# Nanobody design against a carrot Bet v I/Major latex protein

The target was the Bet v I/Major latex protein domain-containing protein from Daucus carota subsp. sativus.

Target sequence: MAGSVSCELVINAPASSVWDLIKGLKLAAAIEESFTHLIEKIDAVGDGSVGTELNIKFKPGTVPFSYYKERFTKVDNESMVKENEVFEGGYCDLGFSKYFVRFEIVKKDENSCIAKATTEYELKADADPNLASLVSVDQMMGVLNLAANKVVNGSK

Starting nanobody, numbered sequentially rather than by an antibody scheme: QVQLVETGGGLVQAGGSLRLSCATSGFDLSTAQNGWYRQAPGKERELVASILGKSLIKYADSVKGRFTISRDNAKNTISLEMNSLKPDDTAVYYCNIARPNWYEGANWGQGTQVTVSS

Backbone model:
Amino acid sequence: MAGSVSCELVINAPASSVWDLIKGLKLAAAIEESFTHLIEKIDAVGDGSVGTELNIKFKPGTVPFSYYKERFTKVDNESMVKENEVFEGGYCDLGFSKYFVRFEIVKKDENSCIAKATTEYELKADADPNLASLVSVDQMMGVLNLAANKVVNGSK
Amino acid sequence: QVQLVETGGGLVQAGGSLRLSCATSGFDLSTAQNGWYRQAPGKERELVASILGKSLIKYADSVKGRFTISRDNAKNTISLEMNSLKPDDTAVYYCNIARPNWYEGANWGQGTQVTVSS
């Protein structure tokens, strides 16, 4: 079974400012600093370009796994599109054969943009189809709201 | 308001059994991740057993075959049947409930002490 979920948020900040936060390692740092009730630690290998890996470790009792690793598979500055894919732990251990997230920043005007987030997934043939309920728009909205807050408050 | 209350802990001889119970209120268990964790002195809190959604159950390797987690949605209760207890099982046991989102932390009970004497 394959599926996709999407959300978006209008951000009152220049597209380039939001993109600079999202494209590399600044977003991971912001997540680690802000979601301390959920995130134990995020370790990175790489400089934020394609091939960068994150090892995301979770506090007990928050999610049904202790960690997962993801890899940046696309960072396109021209289109402002970033993709990353979980390749070890987490969703992979539960029965997902594919789990990746795409961020896209679309300029609205000089001081505003639309931030879009999409999760695409596939379940292994023998996986419980109810696992699809773990793919939540709320997680992506949390990340988009964090990015908005960082850019708006951090530019001051 | 989510509330969780653990009961059933106590002192037991090695090889013995206990049944822990977690009474919950303010939450629909069928929509959440439910679990039992434990924390021994000087150690981090660790997973013992969890139920995800309808039927996905996970156990720590150290308790497989000895412990059984169950859930009764009608009574809002999460239970842990513990058999063949060992001194290494001595810990405070916590039940928890969490939604799979990044806004909310887990909800924990106050814990119940389990002590296994040799």

All structures and binding effects described here were computed, not measured.

## Asn96→Pro

The Asn96→Pro variant was assessed for binding to the target and was predicted to bind less strongly than the starting design, which served as the template. In the binder's CDR3, Asn96 had hydrogen-bonded to the backbone of target Gly61. Proline cannot donate a hydrogen bond and restricts its own backbone, either of which may have mattered, but the variant could not be placed reliably on the target. Asn96 stayed.

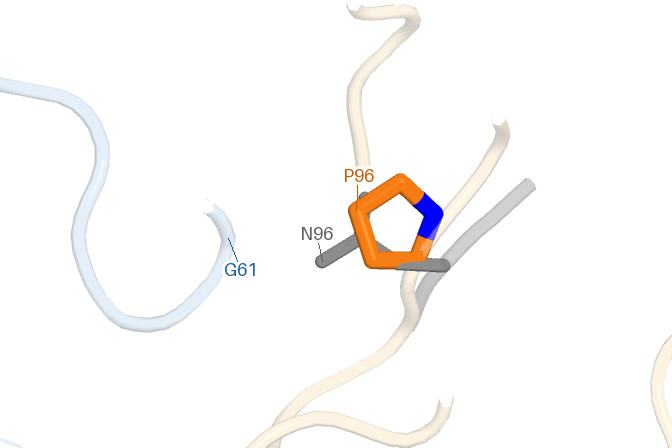
Asn96→Pro beside target Gly61, with the old side chain in gray, the new one in orange and the target residue in blue. Only one of the repeated predictions is pictured each time, with dashes for its possible hydrogen bonds; the description keeps to bonds found in a majority of the models.

## Leu56→Thr/Pro100→Ile

In silico, the affinity of Leu56→Thr/Pro100→Ile improved greatly over the template. In CDR3, Pro100 had rested on target Leu134 alone. Ile100 reached target Pro64, Tyr91, Leu94, Leu134 and Val135, and its backbone hydrogen-bonded to Tyr91. The binder shifted, bringing its Asn101 to target Ser136 and Gln139 while its Tyr37 lost a hydrogen bond to target Gly61.

Position 56 in CDR2 only grazed the target before and after. A branched side chain filling a hydrophobic patch was therefore the likelier cause, although neither change was tested alone. This design became the template.

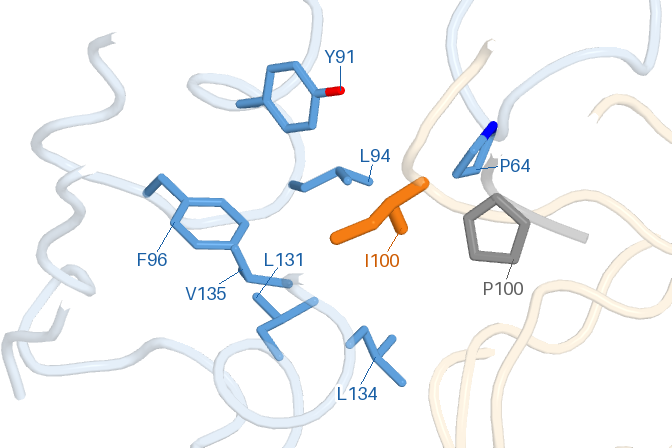
Pro100→Ile among target Pro64, Tyr91, Leu94, Leu134 and Val135.

## Trp102→Phe

As a variant of the template, Trp102→Phe was predicted to be a far weaker binder. Trp102 in CDR3 had contacted target Ile31, Phe35, Ile39, Phe58 and Val143 and hydrogen-bonded to Gln139. The smaller ring lost Ile31, Ile39, Phe58 and the hydrogen bonding. The binder also moved, and its Ile100 lost the bond to target Tyr91, so the cost probably extended beyond the ring itself. The change was dropped.

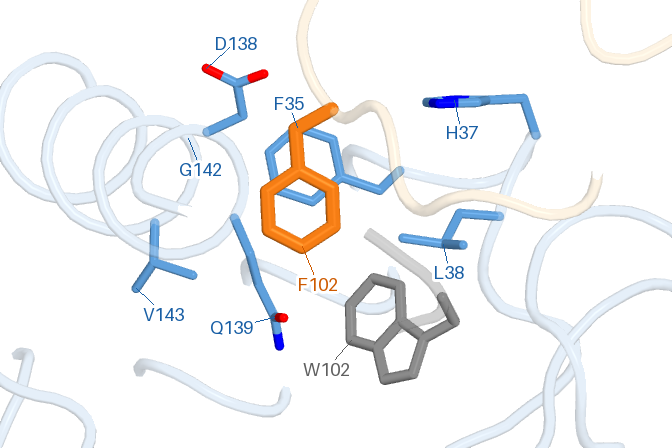
Trp102→Phe near target Phe35, Leu38, Gln139 and Val143, with the old binder laid onto the new pose.

## Ile100→Pro/Tyr103→Glu

Placed in the template, Ile100→Pro/Tyr103→Glu shifted predicted binding very unfavorably. Proline kept only target Leu134 from the hydrophobic patch and lost the bond to target Tyr91. Further along CDR3, Tyr103 had lain against target Phe35, Gln139 and Gly142, whereas Glu103 merely brushed target His37. Both changes removed packing, and either could have contributed. Neither was kept.

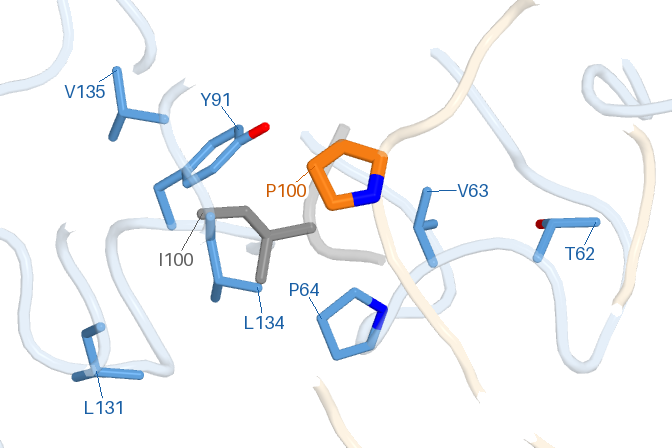
Ile100→Pro with target Pro64, Tyr91, Leu134 and Val135.

## Ile100→Leu/Tyr103→Pro

When Ile100→Leu/Tyr103→Pro was assessed, its computed binding was weaker than the template's. Leu100 preserved the backbone bond to target Tyr91 and added target Phe96, but no longer reached Pro64 or Leu94. Pro103 traded the tyrosine's contacts for target Thr62, and binder Asn101 came away from target Ser136 and Gln139. Proline may have reshaped the loop, though its effect could not be separated from leucine's. The template stood.

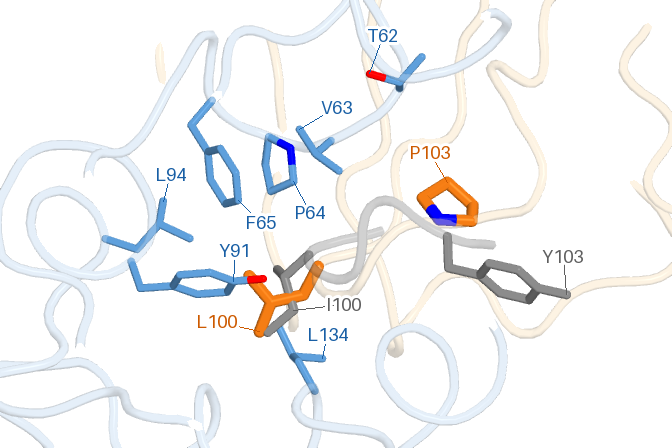
Ile100→Leu/Tyr103→Pro with target Thr62, Pro64, Tyr91, Leu94 and Leu134.

## Thr31→Arg/Glu104→Leu

The modelled affinity of Thr31→Arg/Glu104→Leu improved over the template. Glu104 in CDR3 had held a negative charge close to target Asp138, and leucine kept that contact without the charge. In CDR1, Arg31 only skimmed target Ser133 and Leu134, little more than threonine had done. Relief of repulsion was a plausible explanation, but the arginine may also have helped. Both changes were carried forward.

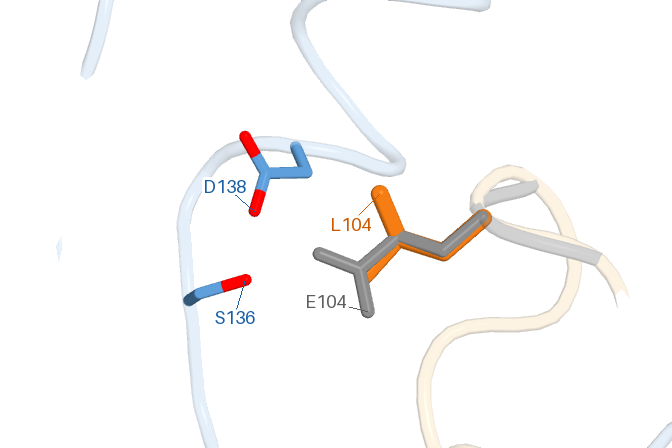
Glu104→Leu beside target Ser136 and Asp138.

## Ala98→Thr

Ala98→Thr made the template a weaker predicted binder. Ala98 in CDR3 had sat against Val63 in a target loop. Threonine touched target Thr62 as well, and binder Trp102 gained contact with target Tyr68. These added contacts did not explain the decline; perhaps a branched, polar side chain fitted poorly so near the loop. Alanine was retained.

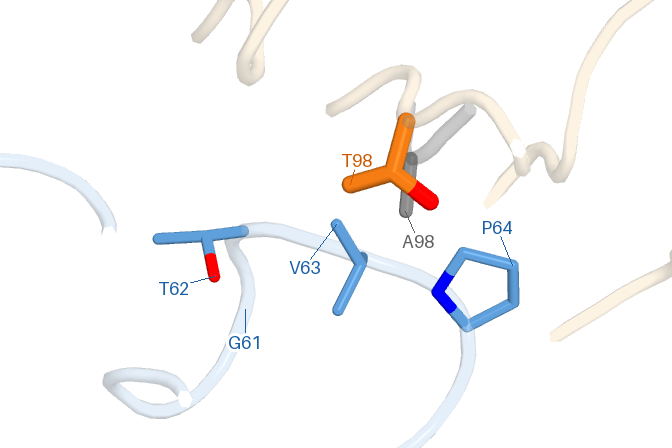
Ala98→Thr against target Gly61, Thr62, Val63 and Pro64.

## Tyr103→Glu

Introduced alone into the template, Tyr103→Glu moved computed binding in an unfavorable direction. Glutamate gave up the ring's contacts with target Phe35 and Gly142 and lay against Asp138 and Gln139. Binder Arg99 gained a salt bridge to target Asp138, but this apparently did not make up for losing aromatic packing and placing another acid there. Tyr103 stayed.

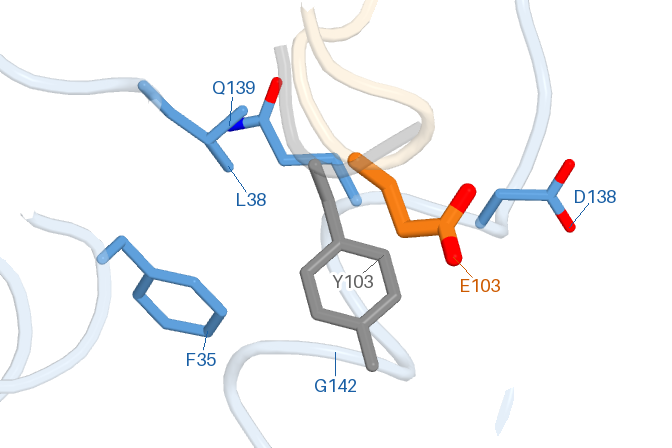
Tyr103→Glu with target Phe35, Asp138, Gln139 and Gly142.

## Thr56→Lys/Leu104→Gly

On assessment, Thr56→Lys/Leu104→Gly was predicted to bind about as strongly as the template. Lys56 formed a hydrogen bond to the backbone of target Leu94, where threonine had made no lasting contact. Gly104 lost leucine's contact with target Asp138, which binder Tyr103 now touched. A gain and a loss may have cancelled, or both may have been minor. The template was unchanged.

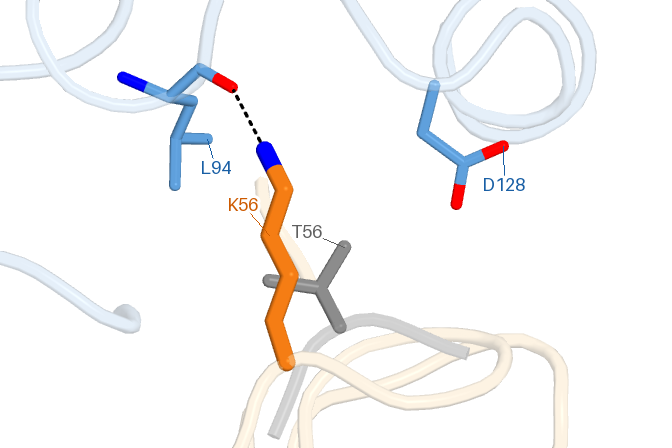
Thr56→Lys near target Leu94 and Asp128.

## Asn101→Asp/Tyr103→Glu

In silico, affinity declined sharply relative to the template with Asn101→Asp/Tyr103→Glu. Asp101 kept a hydrogen bond to target Ser136 but lost the one to the backbone of target Leu134. Both new carboxylates lay close to target Asp138, and binder Trp102, between them, slipped off target Ile39 and Val143. Charge repulsion probably disturbed this part of CDR3, despite a new salt bridge from binder Arg99. The design was set aside.

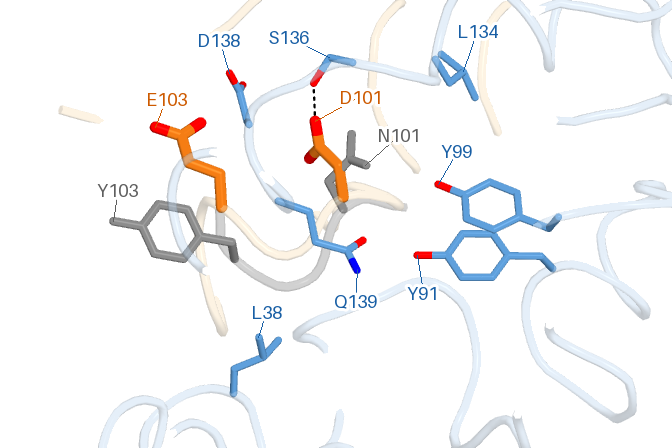
Asn101→Asp/Tyr103→Glu with target Leu134, Ser136, Asp138 and Gln139.

## Arg99→Asn/Asn101→Thr

As a variant of the template, Arg99→Asn/Asn101→Thr was a weaker binder in the prediction. Position 99 made only glancing contact with target Thr62, Val63 and Pro64 either way. Thr101 still touched target Gln139 but lacked asparagine's hydrogen bonds to target Leu134 and Ser136. Their loss was the likeliest reason, although removing a positive charge could also have counted. Neither change was adopted.

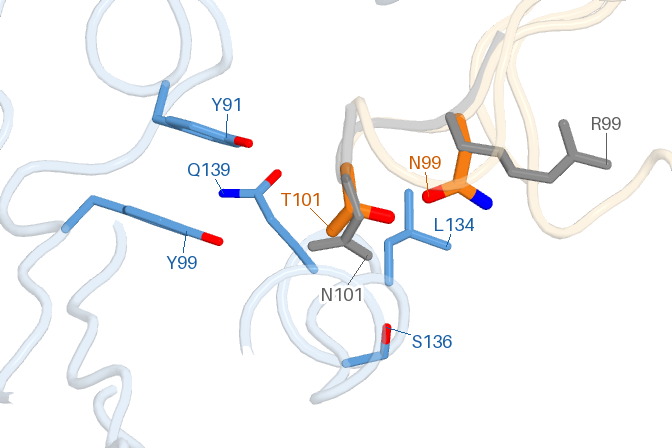
Arg99→Asn/Asn101→Thr with target Tyr91, Tyr99, Leu134, Ser136 and Gln139.

## Ile100→Pro/Trp102→Phe

Ile100→Pro/Trp102→Phe, when placed in the template, shifted modelled binding strongly for the worse. Pro100 touched target Val63, Leu134 and Gln139, abandoning most of isoleucine's patch and the bond to target Tyr91. Phe102 gained target Leu38 but did not reach Ile31, Ile39 or Phe58. Binder Asn101 also lost its hold on target Ser136 and Gln139, suggesting that the whole segment was less well seated. The pair was discarded.

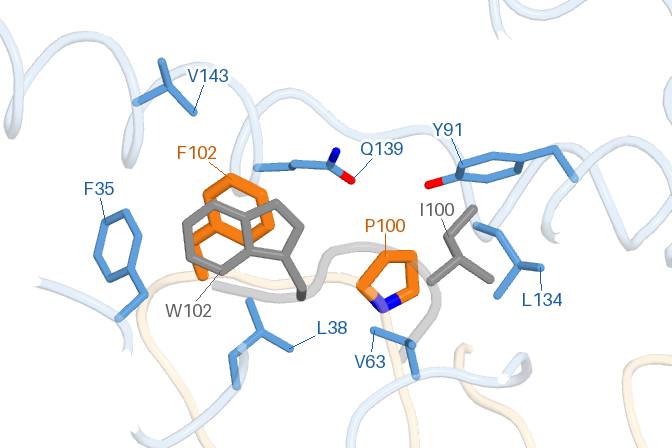
Ile100→Pro/Trp102→Phe near target Phe35, Leu38, Tyr91, Leu134 and Gln139, with the old binder laid onto the new pose.

## Thr56→Val/Ala98→Phe

Binding was assessed for Thr56→Val/Ala98→Phe and was computed to be far weaker than the template's. Position 56 stayed clear of the target. Phe98 spread along the target loop from Gly61 to Pro64, while binder Tyr37 and Asn96 lost target Gly61 and binder Ile100 lost target Pro64. The bulky ring seemed to wedge its neighbors away from the loop. Neither change was kept.

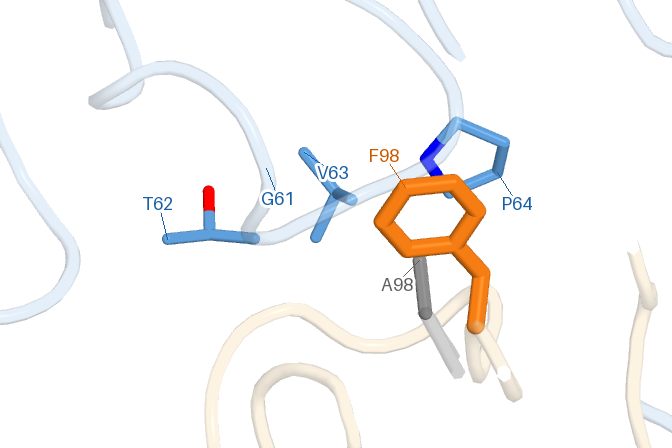
Ala98→Phe against target Gly61, Thr62, Val63 and Pro64.

## Lys54→Arg/Ser55→Ala

The predicted affinity of Lys54→Arg/Ser55→Ala was on par with the template. In CDR2, position 54 exchanged contact with target Asn130 for a backbone hydrogen bond to target Asp128, which position 55 only grazed in either form. These conservative changes appeared to swap one peripheral contact for another, and the template was left alone.

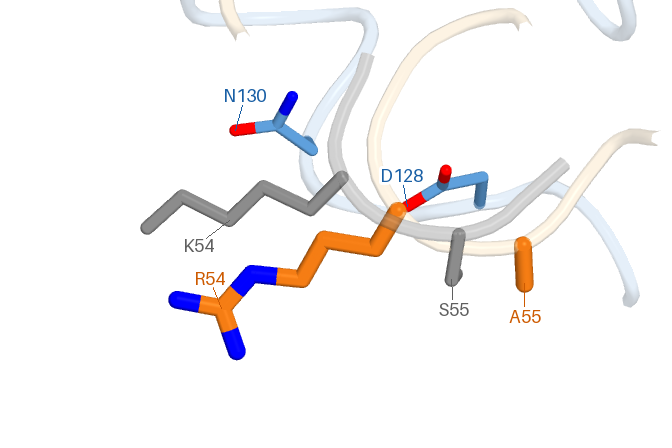
Lys54→Arg/Ser55→Ala beside target Asp128 and Asn130.

## Trp102→Phe with Arg31 and Leu104 present

As a variant of the template that now carried Arg31 and Leu104, Trp102→Phe was predicted to be a stronger binder. Phe102 settled against target Phe35, Leu38, Phe58, Thr62 and Gln139 and kept its backbone bond to Gln139. Binder Arg99 gained a salt bridge to target Asp138 and binder Asn101 a hydrogen bond to target Tyr91, although binder Tyr103 left target Phe35 and Gly142.

Earlier, the same change had displaced the binder and broken the bond from its Ile100 to target Tyr91; here that bond held. Arg31, Leu104 or both presumably let the loop accommodate the smaller ring. This design became the template.

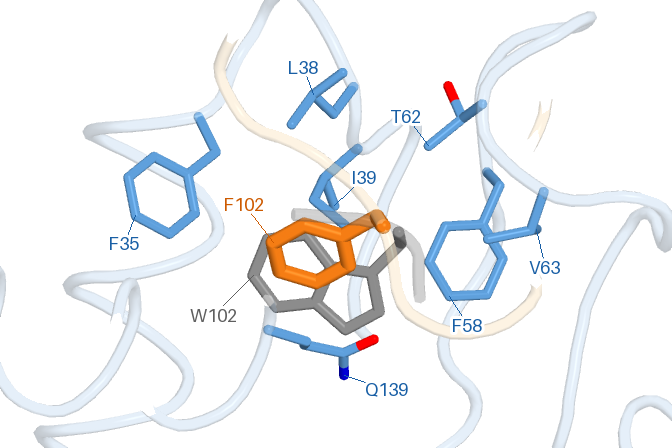
Trp102→Phe among target Phe35, Leu38, Phe58, Thr62 and Gln139.

## Asn107→Leu

Placing Asn107→Leu in the template caused a large unfavorable shift in predicted binding. Asn107, at the end of CDR3, had lightly touched target Leu38 and Gly61, and leucine made no persistent contact. Binder Asn101 lost its bond to the backbone of target Ser136 and binder Leu104 left target Phe35, while binder Phe102 and Tyr103 gained packing. The direct contacts did not explain so large an effect; asparagine may have supported the loop's shape. It was retained.

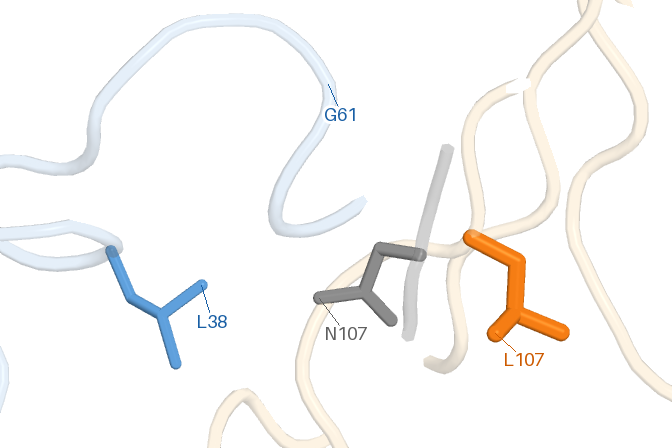
Asn107→Leu near target Leu38 and Gly61.

## Arg31→Ile

The Arg31→Ile variant, once assessed, was expected to bind less strongly than the template. In this template Arg31 hydrogen-bonded to the backbone of target Ser133. Isoleucine, shorter and nonpolar, only brushed target Ser133 and Leu134, so the missing bond probably accounted for the decline. Arg31 stayed.

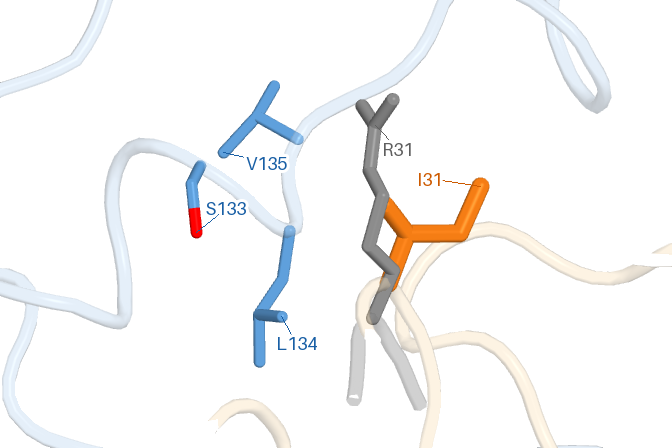
Arg31→Ile beside target Ser133, Leu134 and Val135.

## Ser30→Asn

In silico, the affinity of Ser30→Asn roughly matched the template's. Both small polar residues made only faint contact with target Leu134, suggesting that this CDR1 position contributed little. The change was not carried forward.

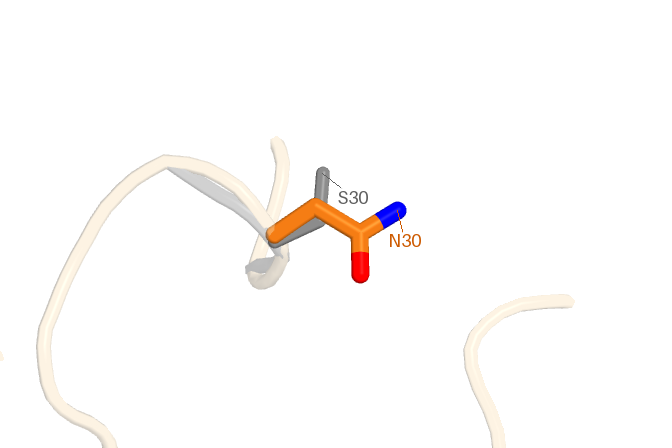
Ser30→Asn, with no target residue close enough to be drawn.

## The final design and what the target favored

The best design carried Thr31→Arg/Leu56→Thr/Pro100→Ile/Trp102→Phe/Glu104→Leu. It was predicted to bind far better than the starting nanobody, and its interface was modelled with confidence.

Final sequence: QVQLVETGGGLVQAGGSLRLSCATSGFDLSRAQNGWYRQAPGKERELVASILGKSTIKYADSVKGRFTISRDNAKNTISLEMNSLKPDDTAVYYCNIARINFYLGANWGQGTQVTVSS

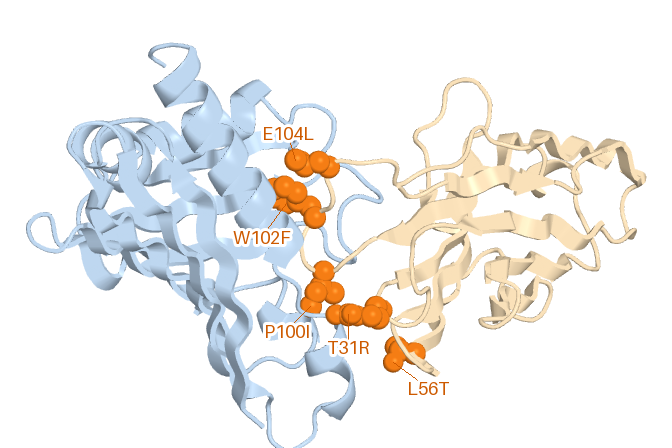
The whole final complex, with the target in pale blue, the binder in pale orange and the side chains that differ from the start as orange spheres.

The predictions favored an interface carried by the binder's CDR3. Position 100 suited a branched hydrophobic residue, with isoleucine covering the target patch around Tyr91, Leu94 and Leu134. Position 101 suited a neutral amide, which in the final design hydrogen-bonded to target Tyr91, Tyr99 and Ser136. Position 102 set an aromatic ring against target Phe35 and Phe58, and whether phenylalanine or tryptophan did better depended on the rest of the binder. Near target Asp138, the favored binder offered a positive Arg99 and an uncharged Leu104.

Around that core, the predictions favored a small Ala98 on the binder, hydrogen-bond donors at its positions 31 and 96 to meet the target backbone, and keeping its Asn107. Binder positions 30 and 54 to 56 appeared more tolerant. Designs fared worse with acidic side chains near target Asp138, added bulk at binder position 98, or proline at binder positions 96, 100 or 103, although several of these changes were tested only in pairs.